# Substitutions in a minibinder against an alkaline proteinase inhibitor/Omp19 domain protein

The target was an alkaline proteinase inhibitor/outer membrane lipoprotein Omp19 domain-containing protein from Pseudomonadota.

Target sequence: MPTDAWVGQWNGPEGTFLKVAGSHGTYDLTLSNLDGPRSFKGTADGDTIRFERDGKPQVLRATNGEGTGMKWLADKTECLVVAPGEGFCRE

Starting binder sequence: MEFIKKLDKEDVKEFLTIFIEQAETSEDFDSKEDYREIFQRLKKEHREIFGDEDEDAKKFLNYIHKRFMTSDKDELIEFLKELLKEFQ

Here is the predicted structure of the unmutated complex.
Amino acid sequence: MPTDAWVGQWNGPEGTFLKVAGSHGTYDLTLSNLDGPRSFKGTADGDTIRFERDGKPQVLRATNGEGTGMKWLADKTECLVVAPGEGFCRE
Amino acid sequence: MEFIKKLDKEDVKEFLTIFIEQAETSEDFDSKEDYREIFQRLKKEHREIFGDEDEDAKKFLNYIHKRFMTSDKDELIEFLKELLKEFQ
Repeated sequence: MPTDAWVGQWNGPEGTFLKVAGSHGTYDLTLSNLDGPRSFKGTADGDTIRFERDGKPQVLRATNGEGTGMKWLADKTECLVVAPGEGFCRE
Repeated sequence: MEFIKKLDKEDVKEFLTIFIEQAETSEDFDSKEDYREIFQRLKKEHREIFGDEDEDAKKFLNYIHKRFMTSDKDELIEFLKELLKEFQ
């Protein structure tokens, strides 16, 4: 599964982070924004991980720093993004 | 937005007024150090106004953070002023 490569920790600004655990298309996501850490179950769908947050479908995608929409991450090359402004990068 | 309306109106107005003033008086939003310093001061002000345990206030801070990360200075100030109008 391409998304197995996303296992690990991805860092955002101000101590925010996304932790991806699991394998073989089924993942545990820990998404720590400024309102605190939250856990979700994710399922691979091609080159994405889908999960549900507050009753709404969410999609985690790979992108570069510019694709996060976050000026603080624009120089990063390996990132995951949930929504504009909610991105996390390695390096 | 619903979490913001659950907060004390005068507290929200106080926080937004402080944030707008700090944004208008900052000379630069371009470096990571400037961003960190500005946002750290805002987190302190948020804690002083709302405390550490209000879940709606935490959601408010997170909402502001996302906008801070995706906006230049002028876009941020415009956003904050429009938001403040909802509480005038």

All structures and changes in binding described here were computed, not measured.

## Design 1: Y35F, K59R and N62Y

Against the target, Y35F, K59R and N62Y made for a much worse predicted binder than the starting design, the initial baseline. The binder's Tyr35, in helix 3, had rested against target Trp72. In helix 4, Lys59 had only grazed target Asp35, while Asn62 had touched target Leu34 and Asp35 and hydrogen-bonded to the Leu34 backbone.

The variant could not be placed reliably on the target. A bulky ring may not have fitted where the small Asn62 had been, but any of the three substitutions could have contributed.

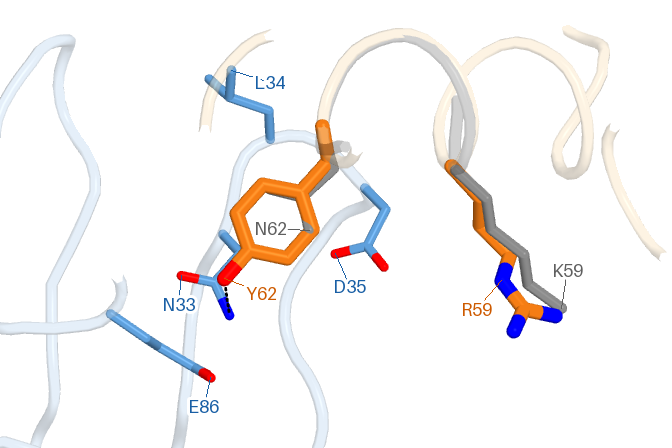
N62Y and K59R near target Asn33, Leu34, Asp35 and Glu86, with old side chains in gray, new ones in orange and target residues in blue. Throughout, dashed lines are the polar contacts of just the one model drawn; the description keeps to bonds found in a majority of the models.

## Design 2: R36Y and F39L

With R36Y and F39L, predicted affinity fell far below the baseline. Both positions lay in the binder's helix 3, where Arg36 had only brushed target Glu14 and Phe39 had lain against target Glu14 and Leu34. No trustworthy binding mode emerged. Leucine is hydrophobic but lacks phenylalanine's broad, flat face, so it may have covered that patch poorly, although its effect could not be separated from that of Tyr36.

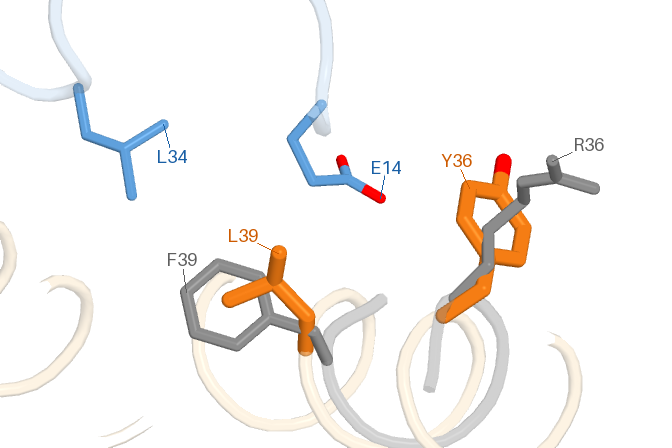
F39L and R36Y beside target Glu14 and Leu34.

## Design 3: N62K

Once the binder acquired N62K, the complex was predicted to be much less stable. The position of the binder became uncertain, this time from a single substitution. Lysine might have looked like a good partner for target Asp35, but the short amide of Asn62 had sat close to that loop and bonded to the Leu34 backbone. A long, flexible, charged side chain probably could not reproduce the fit.

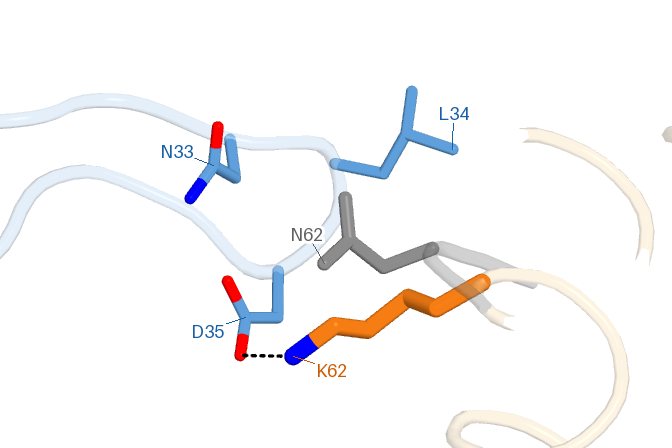
N62K next to target Asn33, Leu34 and Asp35.

## Design 4: Y35R

With Y35R, the modelled complex seemed more loosely bound. The binder's Arg35 still reached target Trp72, as the tyrosine had, and also touched target Lys71, which brought two positive charges close together. Repulsion was a plausible cause of the loss, and a new contact between binder Phe68 and target Trp72 did not make up for it.

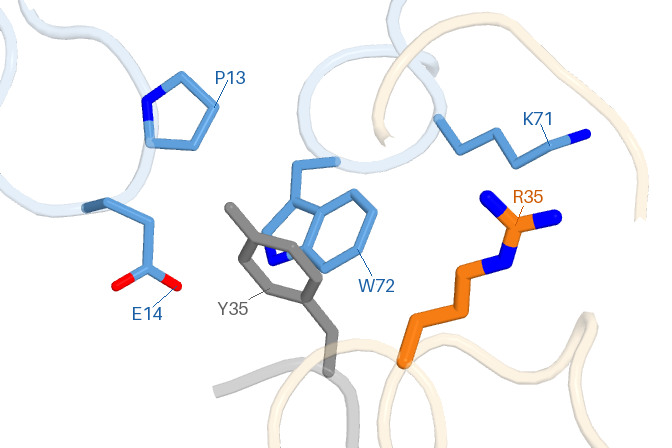
Y35R with target Pro13, Glu14, Lys71 and Trp72.

## Design 5: E33W, Q40H and K66S

Together, E33W, Q40H and K66S gave a far worse binder in the prediction. The binder's Glu33 had made no consistent contact, but Gln40 in helix 3 had hydrogen-bonded to target Glu14. Lys66 in helix 4 had formed a salt bridge with target Glu86, while also lying near the like-charged target Arg53.

The variant had no dependable docked structure. Changing two polar anchors at once may have been too much, though neither was tested separately here.

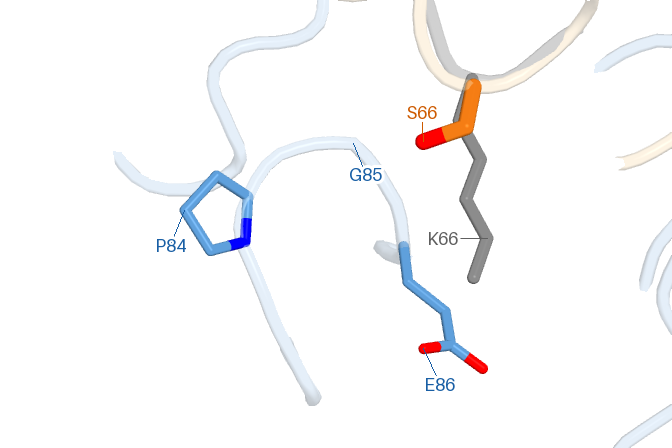
K66S near target Pro84, Gly85 and Glu86.

## Design 6: K58Y and K59Y

Affinity was predicted to drop with K58Y and K59Y. In the binder's helix 4, Lys58 had leaned on target Asp35 and Lys59 had just reached it. How the double tyrosine variant sat on the target was unclear. Neither lysine had formed a salt bridge, but their positive charge may still have suited this acidic spot better than two neutral rings did.

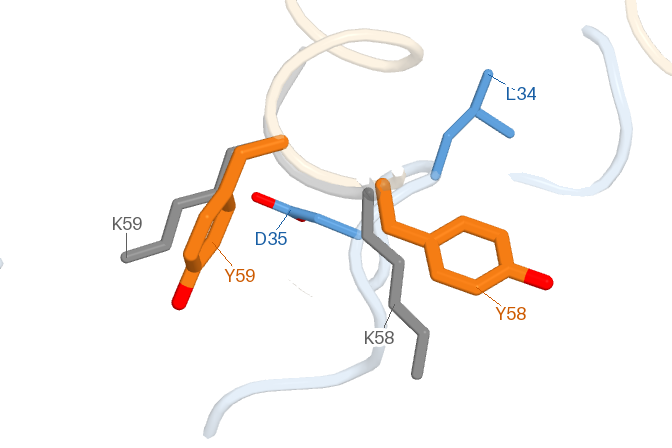
K58Y and K59Y beside target Leu34 and Asp35.

## Design 7: F39H

A binder carrying F39H was expected to form a less stable complex. His39 kept the contact with target Glu14 but lost the one Phe39 had made with target Leu34. Histidine is smaller and more polar, so the result suggested that hydrophobic coverage of Leu34 mattered, and that an aromatic ring alone was not enough.

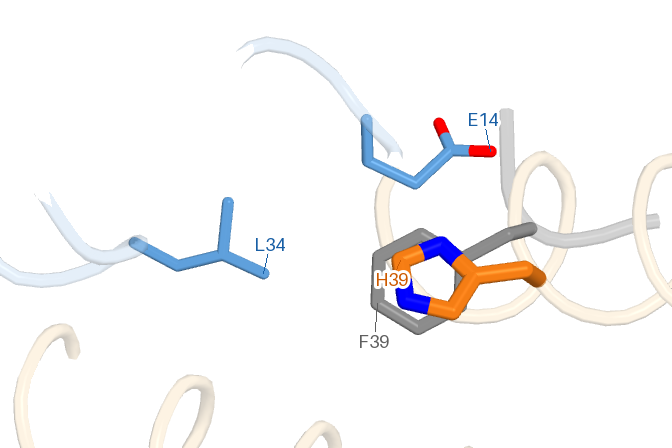
F39H with target Glu14 and Leu34.

## Design 8: F39L, Q40E and K59N

With F39L, Q40E and K59N, the complex looked far more loosely bound in the prediction, and no convincing arrangement of the two chains was found. The binder gave up the Phe39 ring that had covered target Glu14 and Leu34, along with the faint touch of Lys59 on target Asp35. Q40E also put a carboxylate where an amide had hydrogen-bonded to Glu14. That could have turned attraction into repulsion, but the blame could not be assigned to one substitution.

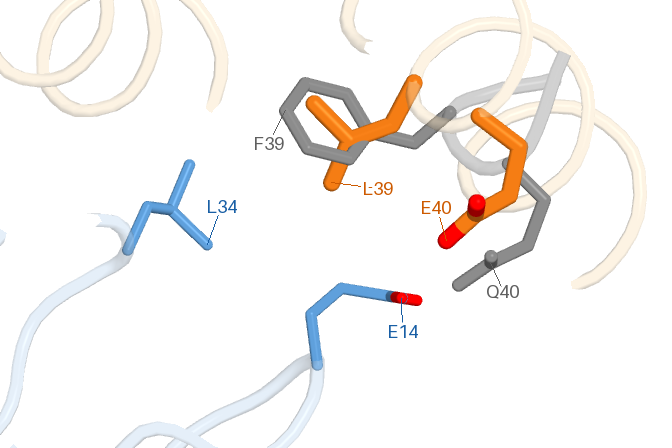
F39L and Q40E near target Glu14 and Leu34.

## Design 9: K66Y

K66Y made for a worse predicted binder. The binder's Tyr66 settled against target Gly85, and the salt bridge that Lys66 had made with target Glu86 disappeared. The substitution also removed the like-charge pairing with target Arg53, but a lysine near Glu86 was apparently worth more than that relief and the new contact combined.

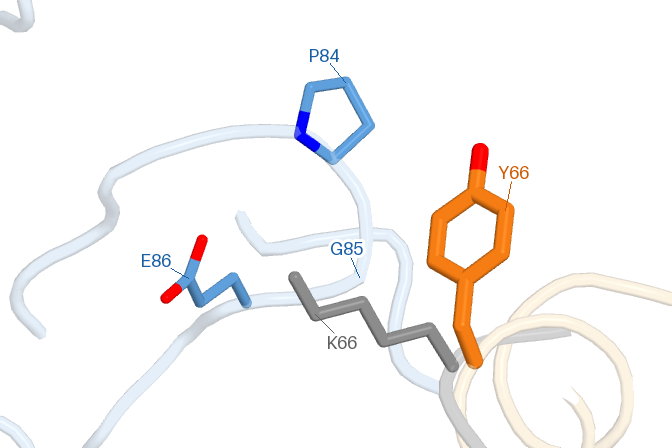
K66Y beside target Pro84, Gly85 and Glu86.

## Design 10: H65K

Predicted affinity diminished sharply with H65K. The binder's His65, in helix 4, had lain against target Glu14 and Leu34, and with lysine there the complex could not be modelled with confidence. Although lysine could in principle have paired with Glu14, the site seemed to need a flat ring more than a positive charge.

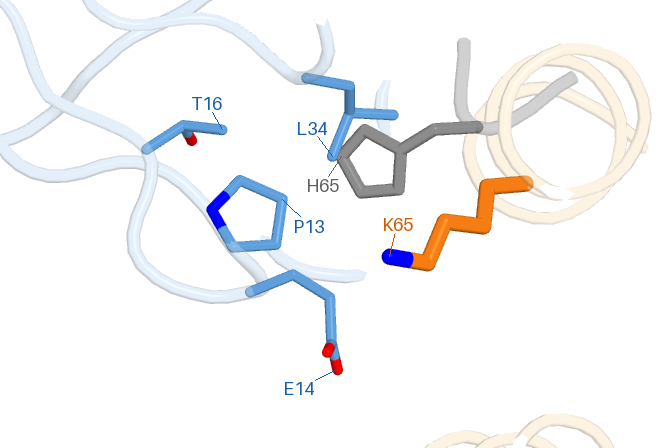
H65K among target Pro13, Glu14, Thr16 and Leu34.

## Design 11: H65Y

When the binder acquired H65Y, the computed complex became much more stable. Tyr65 kept the histidine's contacts with target Glu14 and Leu34, extended to target Pro13 and Thr16, and hydrogen-bonded to the Pro13 backbone. Elsewhere, binder Lys66 gained contact with target Gly85, and binder Phe68 with target Trp72.

The larger ring probably filled the site better, with a hydroxyl able to reach the target's main chain. H65Y was carried forward in the new baseline.

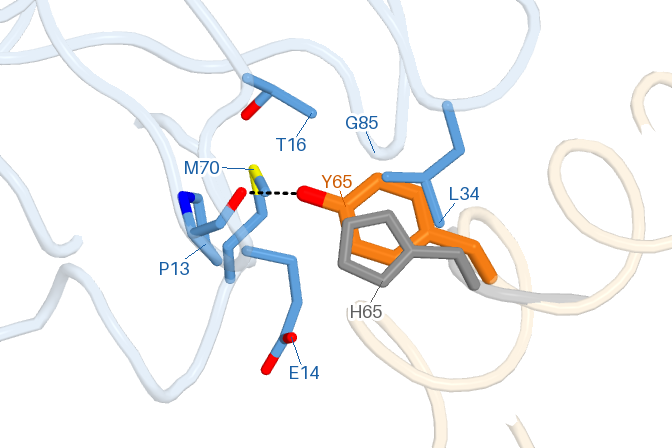
H65Y with target Pro13, Glu14, Thr16, Leu34, Met70 and Gly85.

## Design 12: Y35S and M69A

With Y35S and M69A, the modelled complex seemed more tightly bound. The binder's Ser35 touched target Lys71 and Trp72, as Tyr35 had in the baseline, and added a hydrogen bond to Trp72. In helix 4, Ala69 gave up the methionine's contact with target Pro13 but stayed against target Met70 and Trp72, with a main-chain hydrogen bond to Lys71.

Binder Tyr65 now reached Trp72 and binder Phe68 reached Lys71, while binder Arg36 eased away from Trp72. Smaller side chains may have let this target loop nestle closer, though neither substitution could be credited alone. Both joined the baseline.

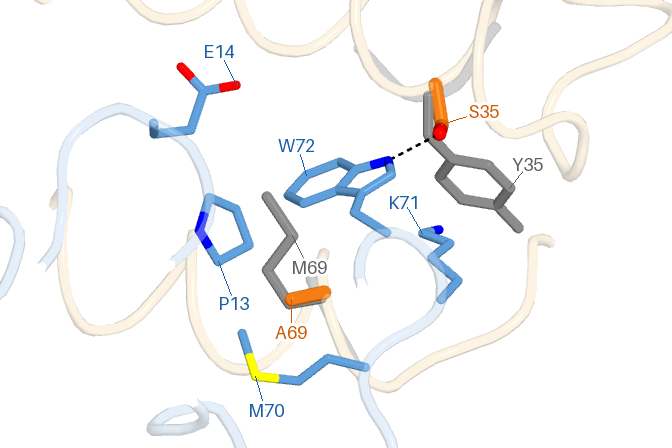
M69A and Y35S near target Pro13, Glu14, Met70, Lys71 and Trp72.

## Design 13: R36H

R36H left the binder essentially unchanged in predicted strength. Like the arginine before it, the binder's His36 only skimmed target Glu14 and Trp72, so there seemed to be little to gain or lose. The baseline kept Arg36.

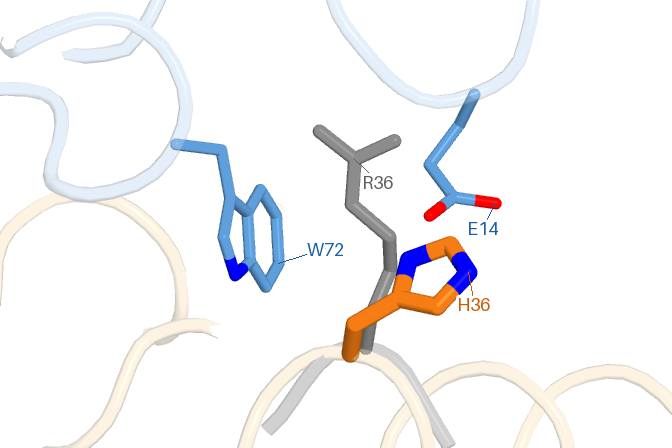
R36H near target Glu14 and Trp72.

## Design 14: R36M, K58N and Y65W

With R36M, K58N and Y65W, computed affinity declined from the baseline. The binder's Met36 made fuller contact with target Glu14 and Trp72, and Asn58 stayed against target Asp35, though without the lysine's charge. Trp65 kept most of the tyrosine's partners but lost target Thr16.

Binder Lys32 and Gln40 gained contacts, whereas binder Phe39 lost target Trp72, Lys66 lost target Gly85, and Phe68 lost its backbone hydrogen bond to target Lys71. The larger side chains may have shifted the binder, but these mixed changes did not single out a cause.

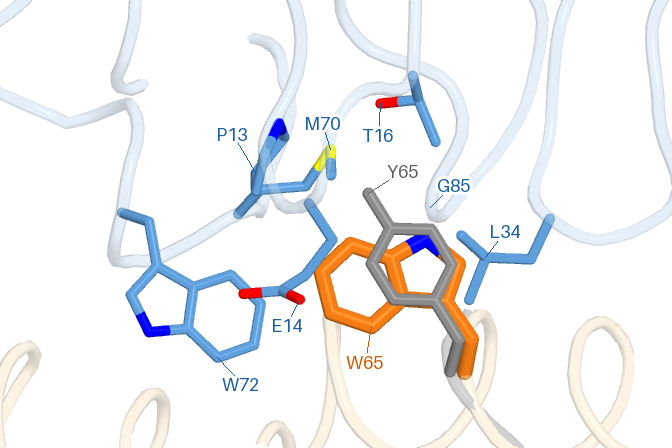
Y65W among target Pro13, Glu14, Thr16, Leu34, Met70, Trp72 and Gly85.

## Design 15: S35Q and K66N

Given S35Q and K66N, the binder was predicted to form a far less stable complex. Its Gln35 preserved the serine's contacts with target Lys71 and Trp72, including the hydrogen bond. Asn66, however, lost the salt bridge to target Glu86 and hardly reached target Gly85. Binder Lys32 and Phe39 also came away from Trp72, and binder Leu61 from target Leu34.

The loss at position 66 echoed K66Y, but the longer Gln35 could also have nudged helix 3 out of place.

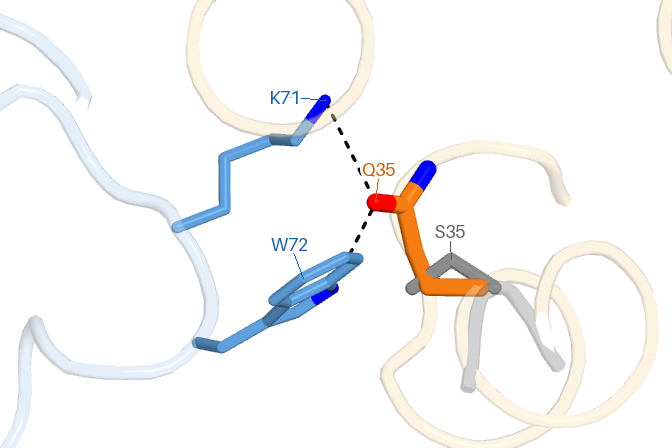
S35Q beside target Lys71 and Trp72.

## Design 16: R36W and Y65M

With R36W and Y65M, the predicted complex seemed much more loosely bound. The binder's Trp36 pressed against target Glu14 and Trp72, which the arginine had only brushed. Met65 still touched those residues and target Leu34, but no longer reached target Pro13 or Thr16.

Binder Phe39 lost Leu34, and binder Asn62 lost target Asp35 even as binder Lys59 moved onto it. Removing the ring at 65 was a plausible cause, as was crowding from Trp36.

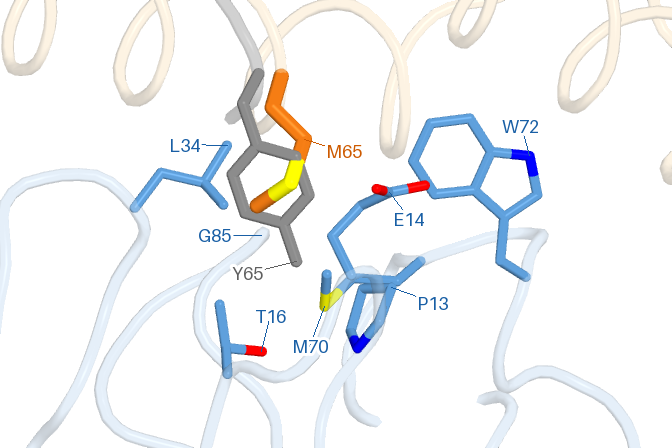
Y65M with target Pro13, Glu14, Thr16, Leu34, Met70, Trp72 and Gly85.

## Design 17: R36H, R41I and T70V

Against the target, R36H, R41I and T70V made for a better predicted binder. This time the binder's His36 hydrogen-bonded to target Glu14. Ile41 in helix 3, like the arginine it replaced, had no lasting contact with the target. In helix 4, Thr70 had only grazed target Gly69, Met70, Pro84 and Gly85, whereas Val70 sat against Pro84, a natural partner for a methyl group in place of a hydroxyl.

The gain came even though binder Tyr65 lost target Thr16 and binder Lys66 lost its salt bridge to target Glu86, along with its proximity to target Arg53. Since R36H alone had been neutral, the improvement presumably needed at least one of the other substitutions. All three were carried forward.

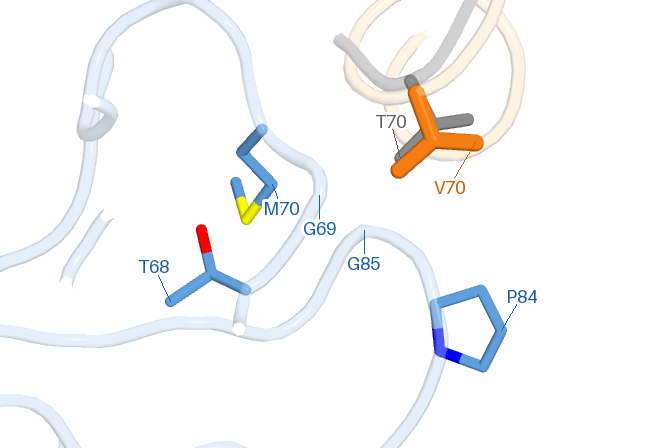
T70V near target Thr68, Gly69, Met70, Pro84 and Gly85.

## Design 18: Q40K and N62T

Predicted affinity dropped steeply with Q40K and N62T. The binder's Lys40 lost the glutamine's hydrogen bond to target Glu14 and found no stable partner, despite its complementary charge. Thr62 kept a hydrogen bond to the backbone of target Leu34, added bonds to target Asp35 and touched target Asn33, but no longer lay snugly against Leu34 and Asp35.

Binder Tyr65 regained target Thr16, and binder Lys66 recovered its salt bridge to target Glu86 while again nearing target Arg53. The contacts did not readily explain so large a drop, and the baseline stayed as it was.

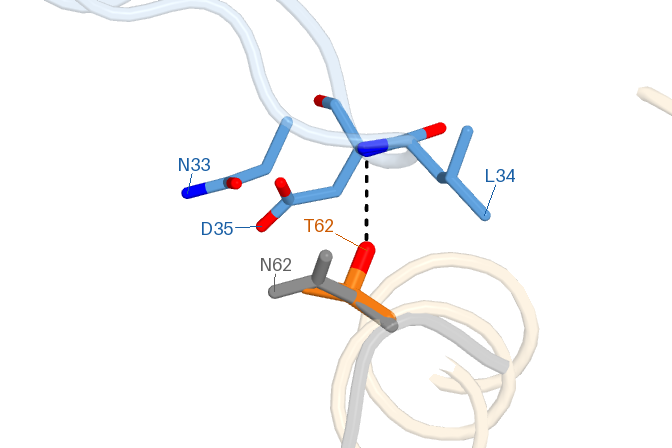
N62T beside target Asn33, Leu34 and Asp35.

## The best design and what the target favored

Design 17 was the best overall, carrying Y35S, R36H, R41I, H65Y, M69A and T70V. It was predicted to bind far better than the starting design, and its interface was modelled with confidence.

Final binder sequence: MEFIKKLDKEDVKEFLTIFIEQAETSEDFDSKEDSHEIFQILKKEHREIFGDEDEDAKKFLNYIYKRFAVSDKDELIEFLKELLKEFQ

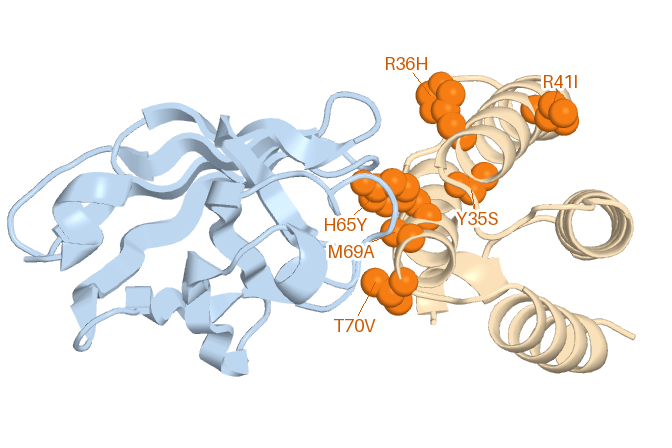
The whole final complex, with the target in pale blue, the binder in pale orange and side chains that differ from the start as orange spheres.

The predictions favored a binder that covered target Pro13, Glu14 and Leu34 with aromatic rings from helices 3 and 4. Tyrosine at binder position 65 gave the clearest single gain, and phenylalanine was preferred at 39. Binder His36, Gln40 and Lys43 surrounded Glu14 with polar partners, while Asn62 fitted the target's Leu34–Asp35 loop with Lys58, Lys59 and Leu61 alongside.

Around target Met70, Lys71 and Trp72, the predictions favored the small pair Ser35 and Ala69, with main-chain hydrogen bonds from binder residues 68, 69 and 71 to Lys71. Binder Lys32 and Phe68 flanked Trp72, and Lys32 paired with target Asp75, although neither was varied. Val70 offered a small hydrophobic group to target Pro84. Lysine remained the choice at 66, beside target Gly85 and Glu86, even without its salt bridge.

The predictions argued against arginine at binder position 35, histidine at 39, and lysine at 62 or 65. Every design that replaced Phe39, Gln40, Lys58, Lys59, Asn62, Tyr65 or Lys66 fared worse, though often with other substitutions present, as did those with tyrosine, methionine or tryptophan at 36. Near the target's acidic residues, a side chain that fitted was generally favored over one that merely supplied the opposite charge.